# Substitutions in a nanobody against an SCP2 domain

The surface covered by this nanobody belonged to an SCP2 domain-containing protein from an Actinomycetes bacterium. It was built mainly from helices, with contributions from strands and loops, and presented many aliphatic and aromatic side chains alongside polar and charged ones.

Target sequence: MPAYLSPAWFTEADALLRSSETMSAQSQGVQLVLEQRVGESDSATVWHVRFADGVVSMAAGPADSADVVFVSDTATAEGIRDGSLSAQAAFIAGDLRVEGSINALLEHAEMFAALTDVLGPLR

Starting nanobody (VHH): QVQLQESGGGLVQPGGSLRLSCAASGDVSMIFLVGWYRQSPGKQRELVATIFPNGDTDHVYSVKGRFTISRENAKNAWYLQMNSLKPEDTGVYYCHALLNLYGSSWGQGTQVTVSS

Computed backbone of the complex, before any changes:
Amino acid sequence: MPAYLSPAWFTEADALLRSSETMSAQSQGVQLVLEQRVGESDSATVWHVRFADGVVSMAAGPADSADVVFVSDTATAEGIRDGSLSAQAAFIAGDLRVEGSINALLEHAEMFAALTDVLGPLR
Amino acid sequence: QVQLQESGGGLVQPGGSLRLSCAASGDVSMIFLVGWYRQSPGKQRELVATIFPNGDTDHVYSVKGRFTISRENAKNAWYLQMNSLKPEDTGVYYCHALLNLYGSSWGQGTQVTVSS
């Protein structure tokens, strides 16, 4: 198993997303870029996921343009992903920032949930 | 699991007001964002207002100044105050919660009818 957020990890994550029937079904008719920034600003690990009308992909680095950006430290990001931390509490405390189109989050919440499930093998 | 239940819909004359309520139960600490959506006859469901955990709100242009989303933290309840109602506001109104950024829960909907 490749180390989390390593170049090999992103390569395997991208392959999982591109081959997923669930991601293909959930992203029909969707054009959306989700960017994540984890860690301190100057040393943050940044990557993005692109949902493009039935094709879903992941790449290291910032997107040219993102619709939604999640910003947090590592512990907060991991806790929200595994359900051990509340996003509500983290947001109020300033440990989580959410930028961009909130409408996109609300409209595509099931698609974002499926993203986490599809990447489960790389845990 | 989070359950949402809307109430407060009904029949009202143009220019009138209604207050919709959304009560949450279950694991309410998972609720991150709450939005009100509406589905007009023959149209797609659309977002009308959103409220953040810190109380910040956003409203779509067509309802701005007429509708106000709010929350009551002690009751795990959210509200949509609808003033100056117009016939085009007729539809089924849904409460929706984004759960910890990656999941959602929808209410069953409440009918709002604006007609003379």

All structures here were computed, and each judgment of binding rested on a predicted interface score, not a measurement. Residues are numbered sequentially along each chain, without an antibody numbering scheme. Each design was made from, and compared with, the best one so far, called the working design.

## Y102F

Removing the hydroxyl from Tyr102 in CDR3 left predicted binding about the same. The tyrosine had rested against target Ile80, whereas the phenylalanine met target Phe70 and Thr116 and formed a hydrogen bond between its backbone and that of target Ala113. One set of contacts apparently compensated for the other, and the starting nanobody remained the working design.

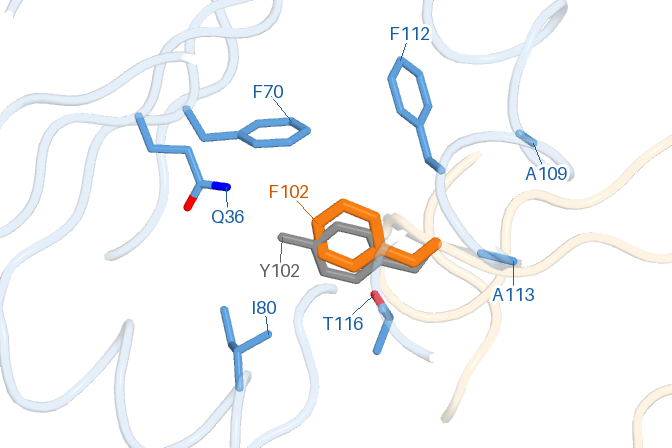
Y102F near target Phe70, Ile80, Ala113 and Thr116, with the old side chain gray, the new one orange and target residues blue. The close-ups each come from a single predicted structure, whose polar contacts are dashed; the discussion ignores those that don't recur across predictions.

## F32D

With F32D in CDR1, the nanobody was predicted to bind worse. Phe32 had lain against a nonpolar patch formed by target Ala87, Phe91 and Val98. The variant could not be placed reliably, but a short, charged aspartate would probably cover less of this patch and be costly to remove from water. Phenylalanine stayed.

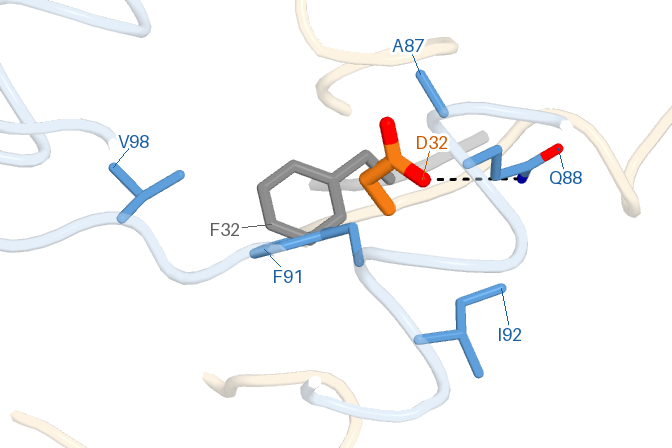
F32D beside target Ala87, Phe91 and Val98.

## F52P and P53R

The CDR2 pair F52P and P53R was inferior by the score and was dropped. Phe52 had contacted target Phe91 and Ile102, while Pro53 met target Gln88, Phe91 and Ile92. No dependable pose emerged afterward. Losing the ring, moving the rigid proline or adding a charge could each have contributed.

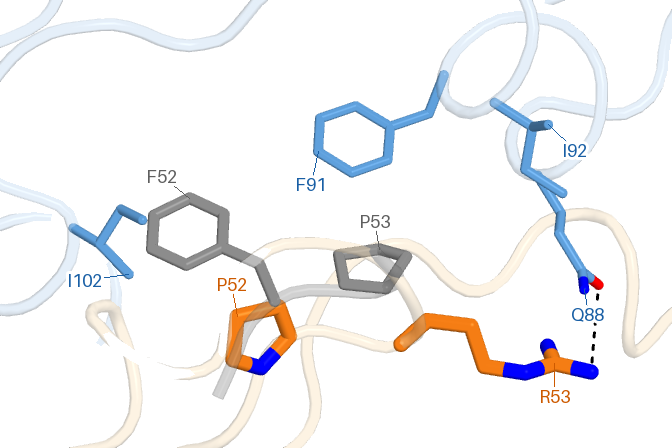
F52P and P53R with target Gln88, Phe91, Ile92 and Ile102.

## G103R

The predicted effect of G103R, in CDR3, was positive. Glycine had only grazed target Ala113, but arginine reached target Asp117 and formed a salt bridge. Elsewhere, binder Thr50 gained a hydrogen bond to target Asn103, and binder Ile31 lost its backbone hydrogen bond to target Gln88. The new charge pair was a plausible source of the gain, and G103R entered the working design.

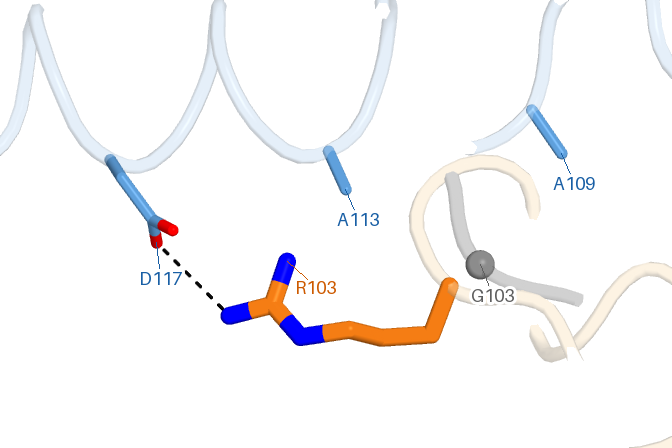
G103R with target Ala109, Ala113 and Asp117.

## L33I and Y102F

Combining L33I in CDR1 with Y102F gave a design that was superior by the score. Binder residue 33 kept its contact with target Ile102 and exchanged target Leu105 for Leu106. Binder residue 102 moved its backbone hydrogen bond from target Ala113 to Thr116, against which it also packed.

Among other adjustments, binder Phe32 gained target Leu96, and binder Leu98 traded target Ala109 for Phe112, suggesting a better overall nonpolar fit. Y102F had been neutral in the starting nanobody, but L33I was never tested alone, so neither could take sole credit. Both were carried forward.

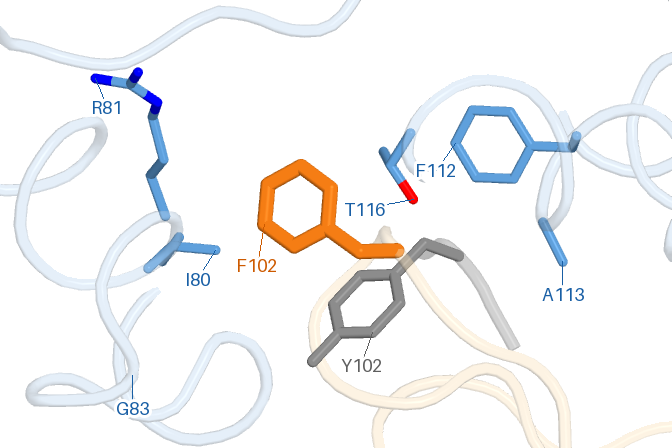
Y102F near target Ile80, Phe112, Ala113 and Thr116.

## F32V and N100H

Together, F32V in CDR1 and N100H in CDR3 were predicted to destabilize the complex. Valine retained target Phe91 and Leu96 but lost Ala87. Asn100 had hydrogen-bonded to the target backbone at Ile80, Leu85 and Ala87, whereas histidine simply leaned on Ile80. The pose shifted, taking binder Ser29 from target Ser86 to Ile80, Gly83 and Ala87. Either reduced packing or the lost hydrogen bonds might have been responsible, and neither substitution was kept.

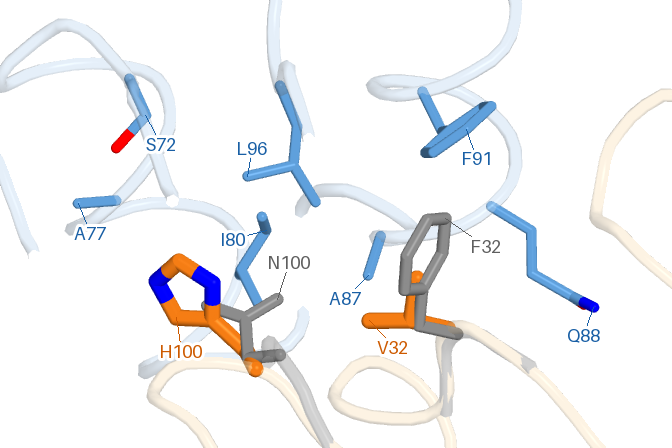
F32V and N100H near target Ile80, Ala87, Phe91 and Leu96, with the old binder overlaid on the new pose.

## M30S

The CDR1 variant M30S was expected to be a weaker binder and was set aside. Neither methionine nor serine held a consistent contact with the target. Binder Leu101 lost target Leu96 while binder Thr50 gained target Leu106, but these indirect changes did not clearly explain the result.

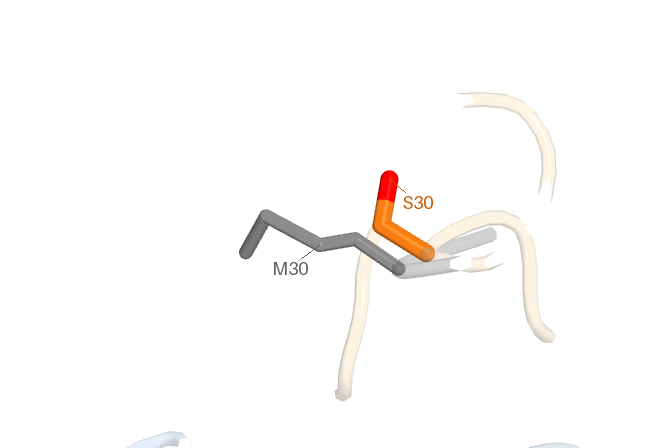
M30S, with no target residue close enough to be drawn.

## L101D

Placing aspartate in CDR3 through L101D had a strongly negative predicted effect. Leucine had nestled among target Phe70, Ile80 and Leu96; aspartate left that cluster and only brushed target Ala113 and Thr116. Binder Ser29 and Tyr37 also lost hydrogen bonds. A carboxylate was presumably a poor match for such hydrophobic surroundings, and Leu101 was retained.

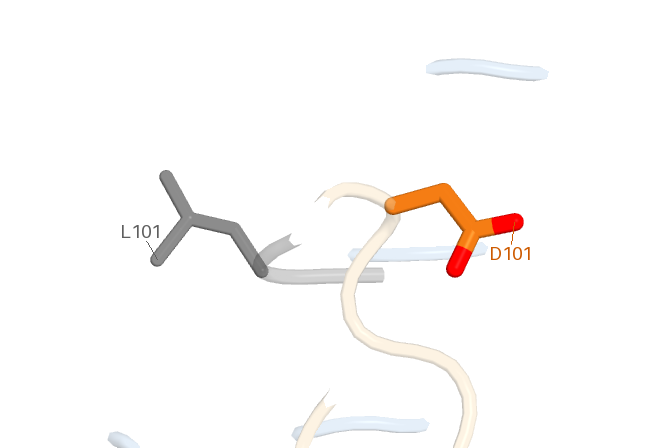
L101D, with the old binder overlaid on the new pose and no target residue near enough to be drawn.

## F52K and F102E

A design carrying F52K in CDR2 and F102E in CDR3 was predicted to bind worse. Lysine still touched target Phe91 and Ile102, and glutamate still touched target Thr116, although its backbone hydrogen bond moved to target Ala113. Several contacts gained with L33I and Y102F disappeared, including that of binder Phe32 with target Leu96. Charged side chains may have met the same partners less favorably than the rings did. The pair was not adopted.

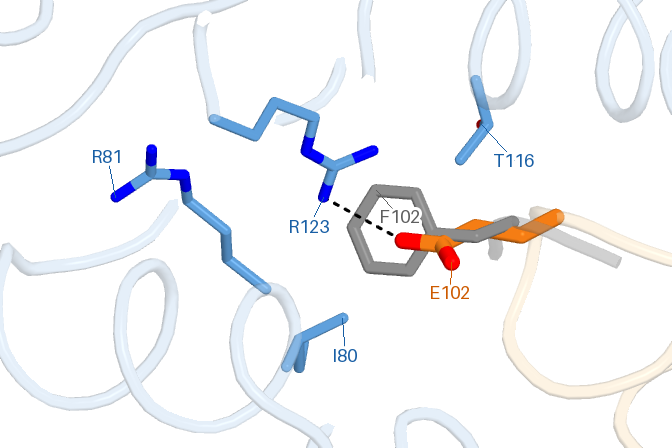
F102E with target Ile80, Arg81, Thr116 and Arg123.

## N100L

N100L, in CDR3, was predicted to stabilize the complex. Asparagine's hydrogen bonds to the target backbone gave way to leucine packing against target Phe70, Ile80, Ala87 and Leu96. Burying a nonpolar side chain in this cluster probably outweighed the lost polar contacts.

The pose shifted, and binder Ser29 again left target Ser86 for Ile80, Gly83 and Ala87. Because the same exchange had accompanied F32V and N100H, it was evidently no guarantee of improvement. N100L joined the working design, so the shifted pose became the reference.

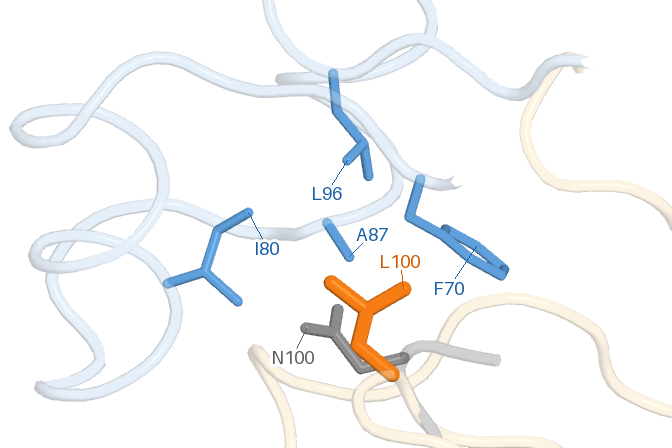
N100L among target Phe70, Ile80, Ala87 and Leu96, with the old binder overlaid on the new pose.

## D27N and I31L

The CDR1 substitutions D27N and I31L gave a design far inferior by the score. Binder residue 27 went from skimming target Arg123 to skimming Ile80, Arg81 and Gly83, and residue 31 stayed at the fringe of target Ala87 and Gln88. Such marginal contacts did not account for so large a decline. Both substitutions were discarded.

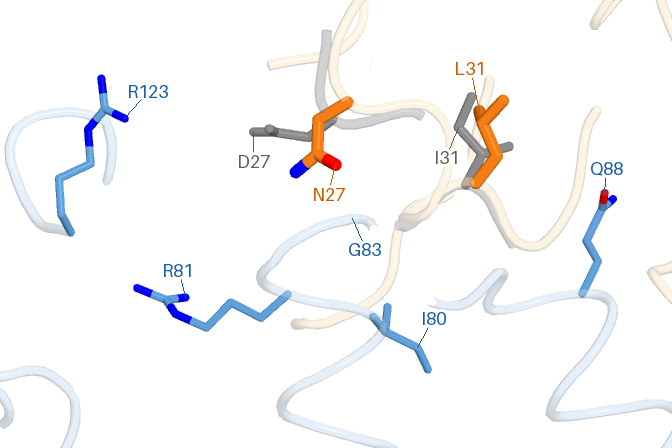
D27N and I31L with target Ile80, Arg81, Gly83, Gln88 and Arg123.

## P53S and D58E

With P53S and D58E in CDR2, the nanobody was expected to be a much weaker binder. Pro53 had sat against target Gln88 and Phe91, while Asp58 had no persistent partner. The variant's placement was too uncertain to assign contacts. Serine may have removed both nonpolar packing and a restraint on the loop, though this design alone could not separate the substitutions. Neither was retained.

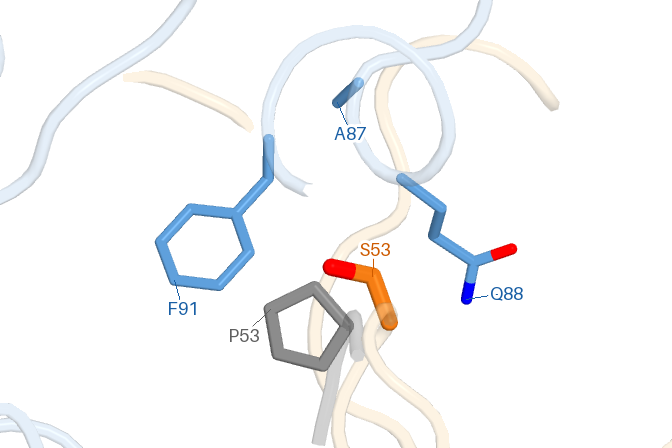
P53S near target Ala87, Gln88 and Phe91, with the variant overlaid on the earlier design's pose.

## F102H

F102H in CDR3 was predicted to destabilize the complex greatly. In the shifted pose, Phe102 had covered the target strand residues Leu34, Glu35, Gln36, Val49 and Phe70. Histidine made no lasting contact, and binder Met30, Phe52 and Leu98 also lost packing. The smaller, more polar ring seemed ill suited to this largely hydrophobic site, and Phe102 stayed.

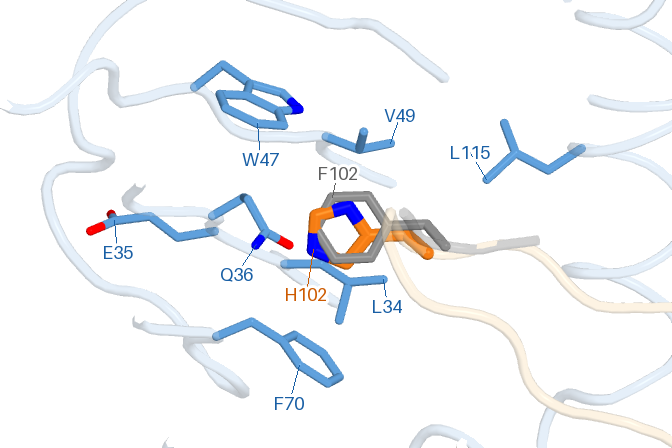
F102H with target Leu34, Glu35, Gln36, Val49 and Phe70.

## F52L

After F52L in CDR2, the nanobody was predicted to bind much worse. Phenylalanine had spanned target Ile102 and Leu106; leucine contacted target Phe91 and Ile102. The pose moved, and binder Ser29 and Met30 both lost their hold on target Ile80. Hydrophobicity alone appeared insufficient here, perhaps because the broad ring helped seat the whole nanobody. The working design was unchanged.

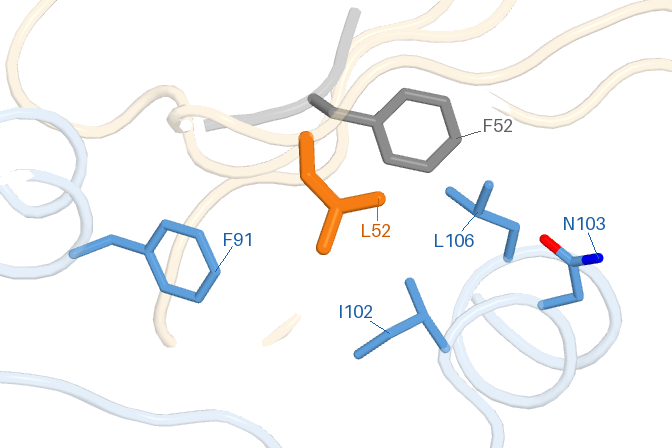
F52L beside target Phe91, Ile102, Asn103 and Leu106.

## D27K and H96I

For D27K in CDR1 combined with H96I in CDR3, the predicted effect was strongly negative. Asp27 had scarcely reached target Arg123, and His96 had rested on target Ala109. The variant yielded no trustworthy pose. Charge reversal near the arginine or a poorly fitting branched side chain could have been responsible, and the pair was rejected.

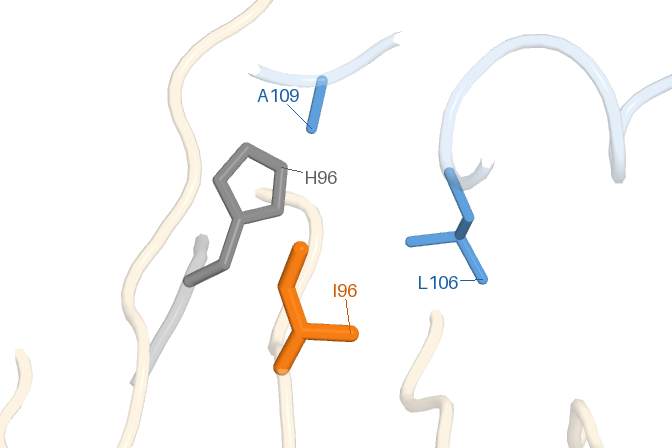
H96I near target Leu106 and Ala109.

## D58E

On its own, D58E in CDR2 was about equal by the score and was not carried forward. Aspartate had lacked a stable contact, and the longer glutamate only just reached target Asn103. This pointed to P53S, alone or in combination, as the likely cause of the earlier pair's decline.

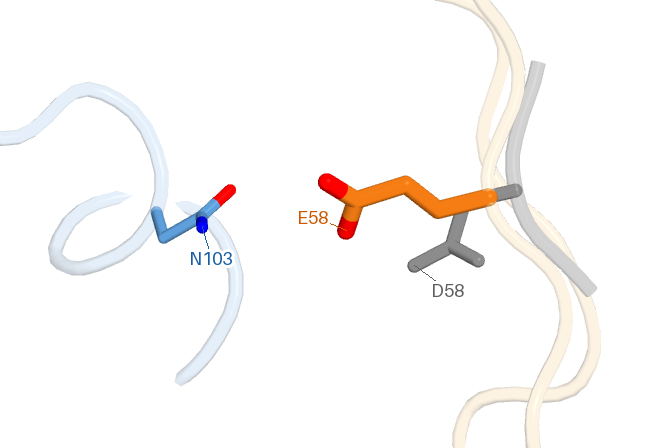
D58E beside target Asn103.

## L98A

Shortening a CDR3 side chain through L98A made the design far inferior by the score. Leucine had bridged the target's helical residues Leu105 and Phe112, and with alanine no reliable arrangement of the complex emerged. A methyl group was probably too small to fill that nonpolar space. Leu98 was kept.

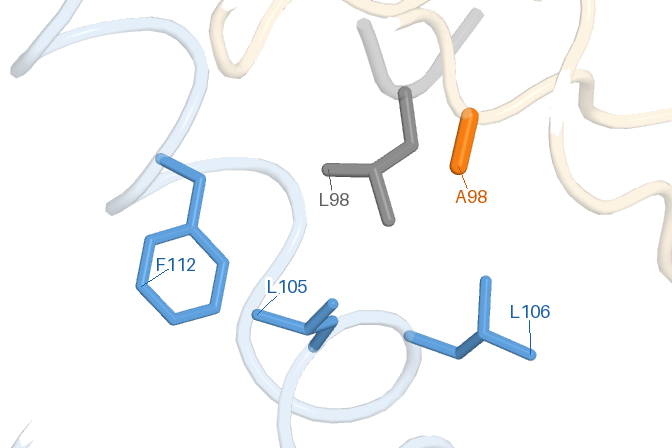
L98A with target Leu105, Leu106 and Phe112.

## F52L and D56Q

The CDR2 combination of F52L and D56Q was predicted to bind far worse and was not kept. The nanobody adopted a different pose, with binder residue 52 again exchanging target Leu106 for Phe91. Asp56 had made no regular contact, and glutamine only grazed target Val98 and Ile102. F52L alone had sufficed for a large decline, which D56Q did not rescue.

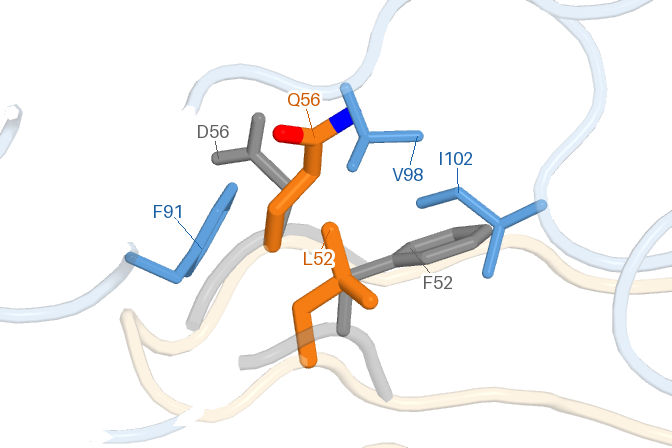
F52L and D56Q near target Phe91, Val98 and Ile102, with the old binder overlaid on the new pose.

## The final design: L33I, N100L, Y102F and G103R

The best design overall was the one obtained on adding N100L. It was far superior to the starting nanobody by the score, and its interface was predicted with confidence.

Final sequence: QVQLQESGGGLVQPGGSLRLSCAASGDVSMIFIVGWYRQSPGKQRELVATIFPNGDTDHVYSVKGRFTISRENAKNAWYLQMNSLKPEDTGVYYCHALLLLFRSSWGQGTQVTVSS

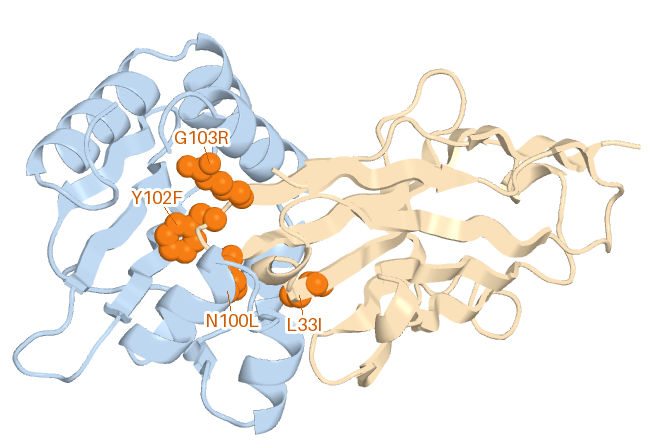
The whole final complex, with the target pale blue, the binder pale orange and side chains that differ from the start as orange spheres.

## What the predictions favored

The predictions favored a hydrophobic CDR3: leucine at 98 against target Leu105 and Phe112, leucine at 100 against target Phe70, Ile80, Ala87 and Leu96, and phenylalanine at 102 on the target's strands. Leucine was preferred to aspartate at 101, and arginine to glycine at 103, although both were tested before the pose shifted. In the final model, binder Leu101 lay on target Gln36, and Arg103 lay on target Thr116 without its earlier salt bridge.

In the other loops, the favored binder had Phe32 against target Phe70, Phe91, Leu96 and Val98, the aromatic Phe52 across target Ile102 and Leu106, and probably a rigid Pro53 beside target Phe91. Binder Ile33 added packing on target Leu106. Polar contacts complemented this core, including hydrogen bonds from binder Ser29 and Ser104 to the target backbone and a salt bridge from framework Arg45 to target Glu110, though these positions were never varied.

The predictions disfavored charged or polar side chains at the main nonpolar contacts, and smaller ones at binder positions 52 and 98. They also argued for caution around Asp27, Met30 and Ile31 in CDR1, where sparse contact with the target did not mean that substitutions were tolerated.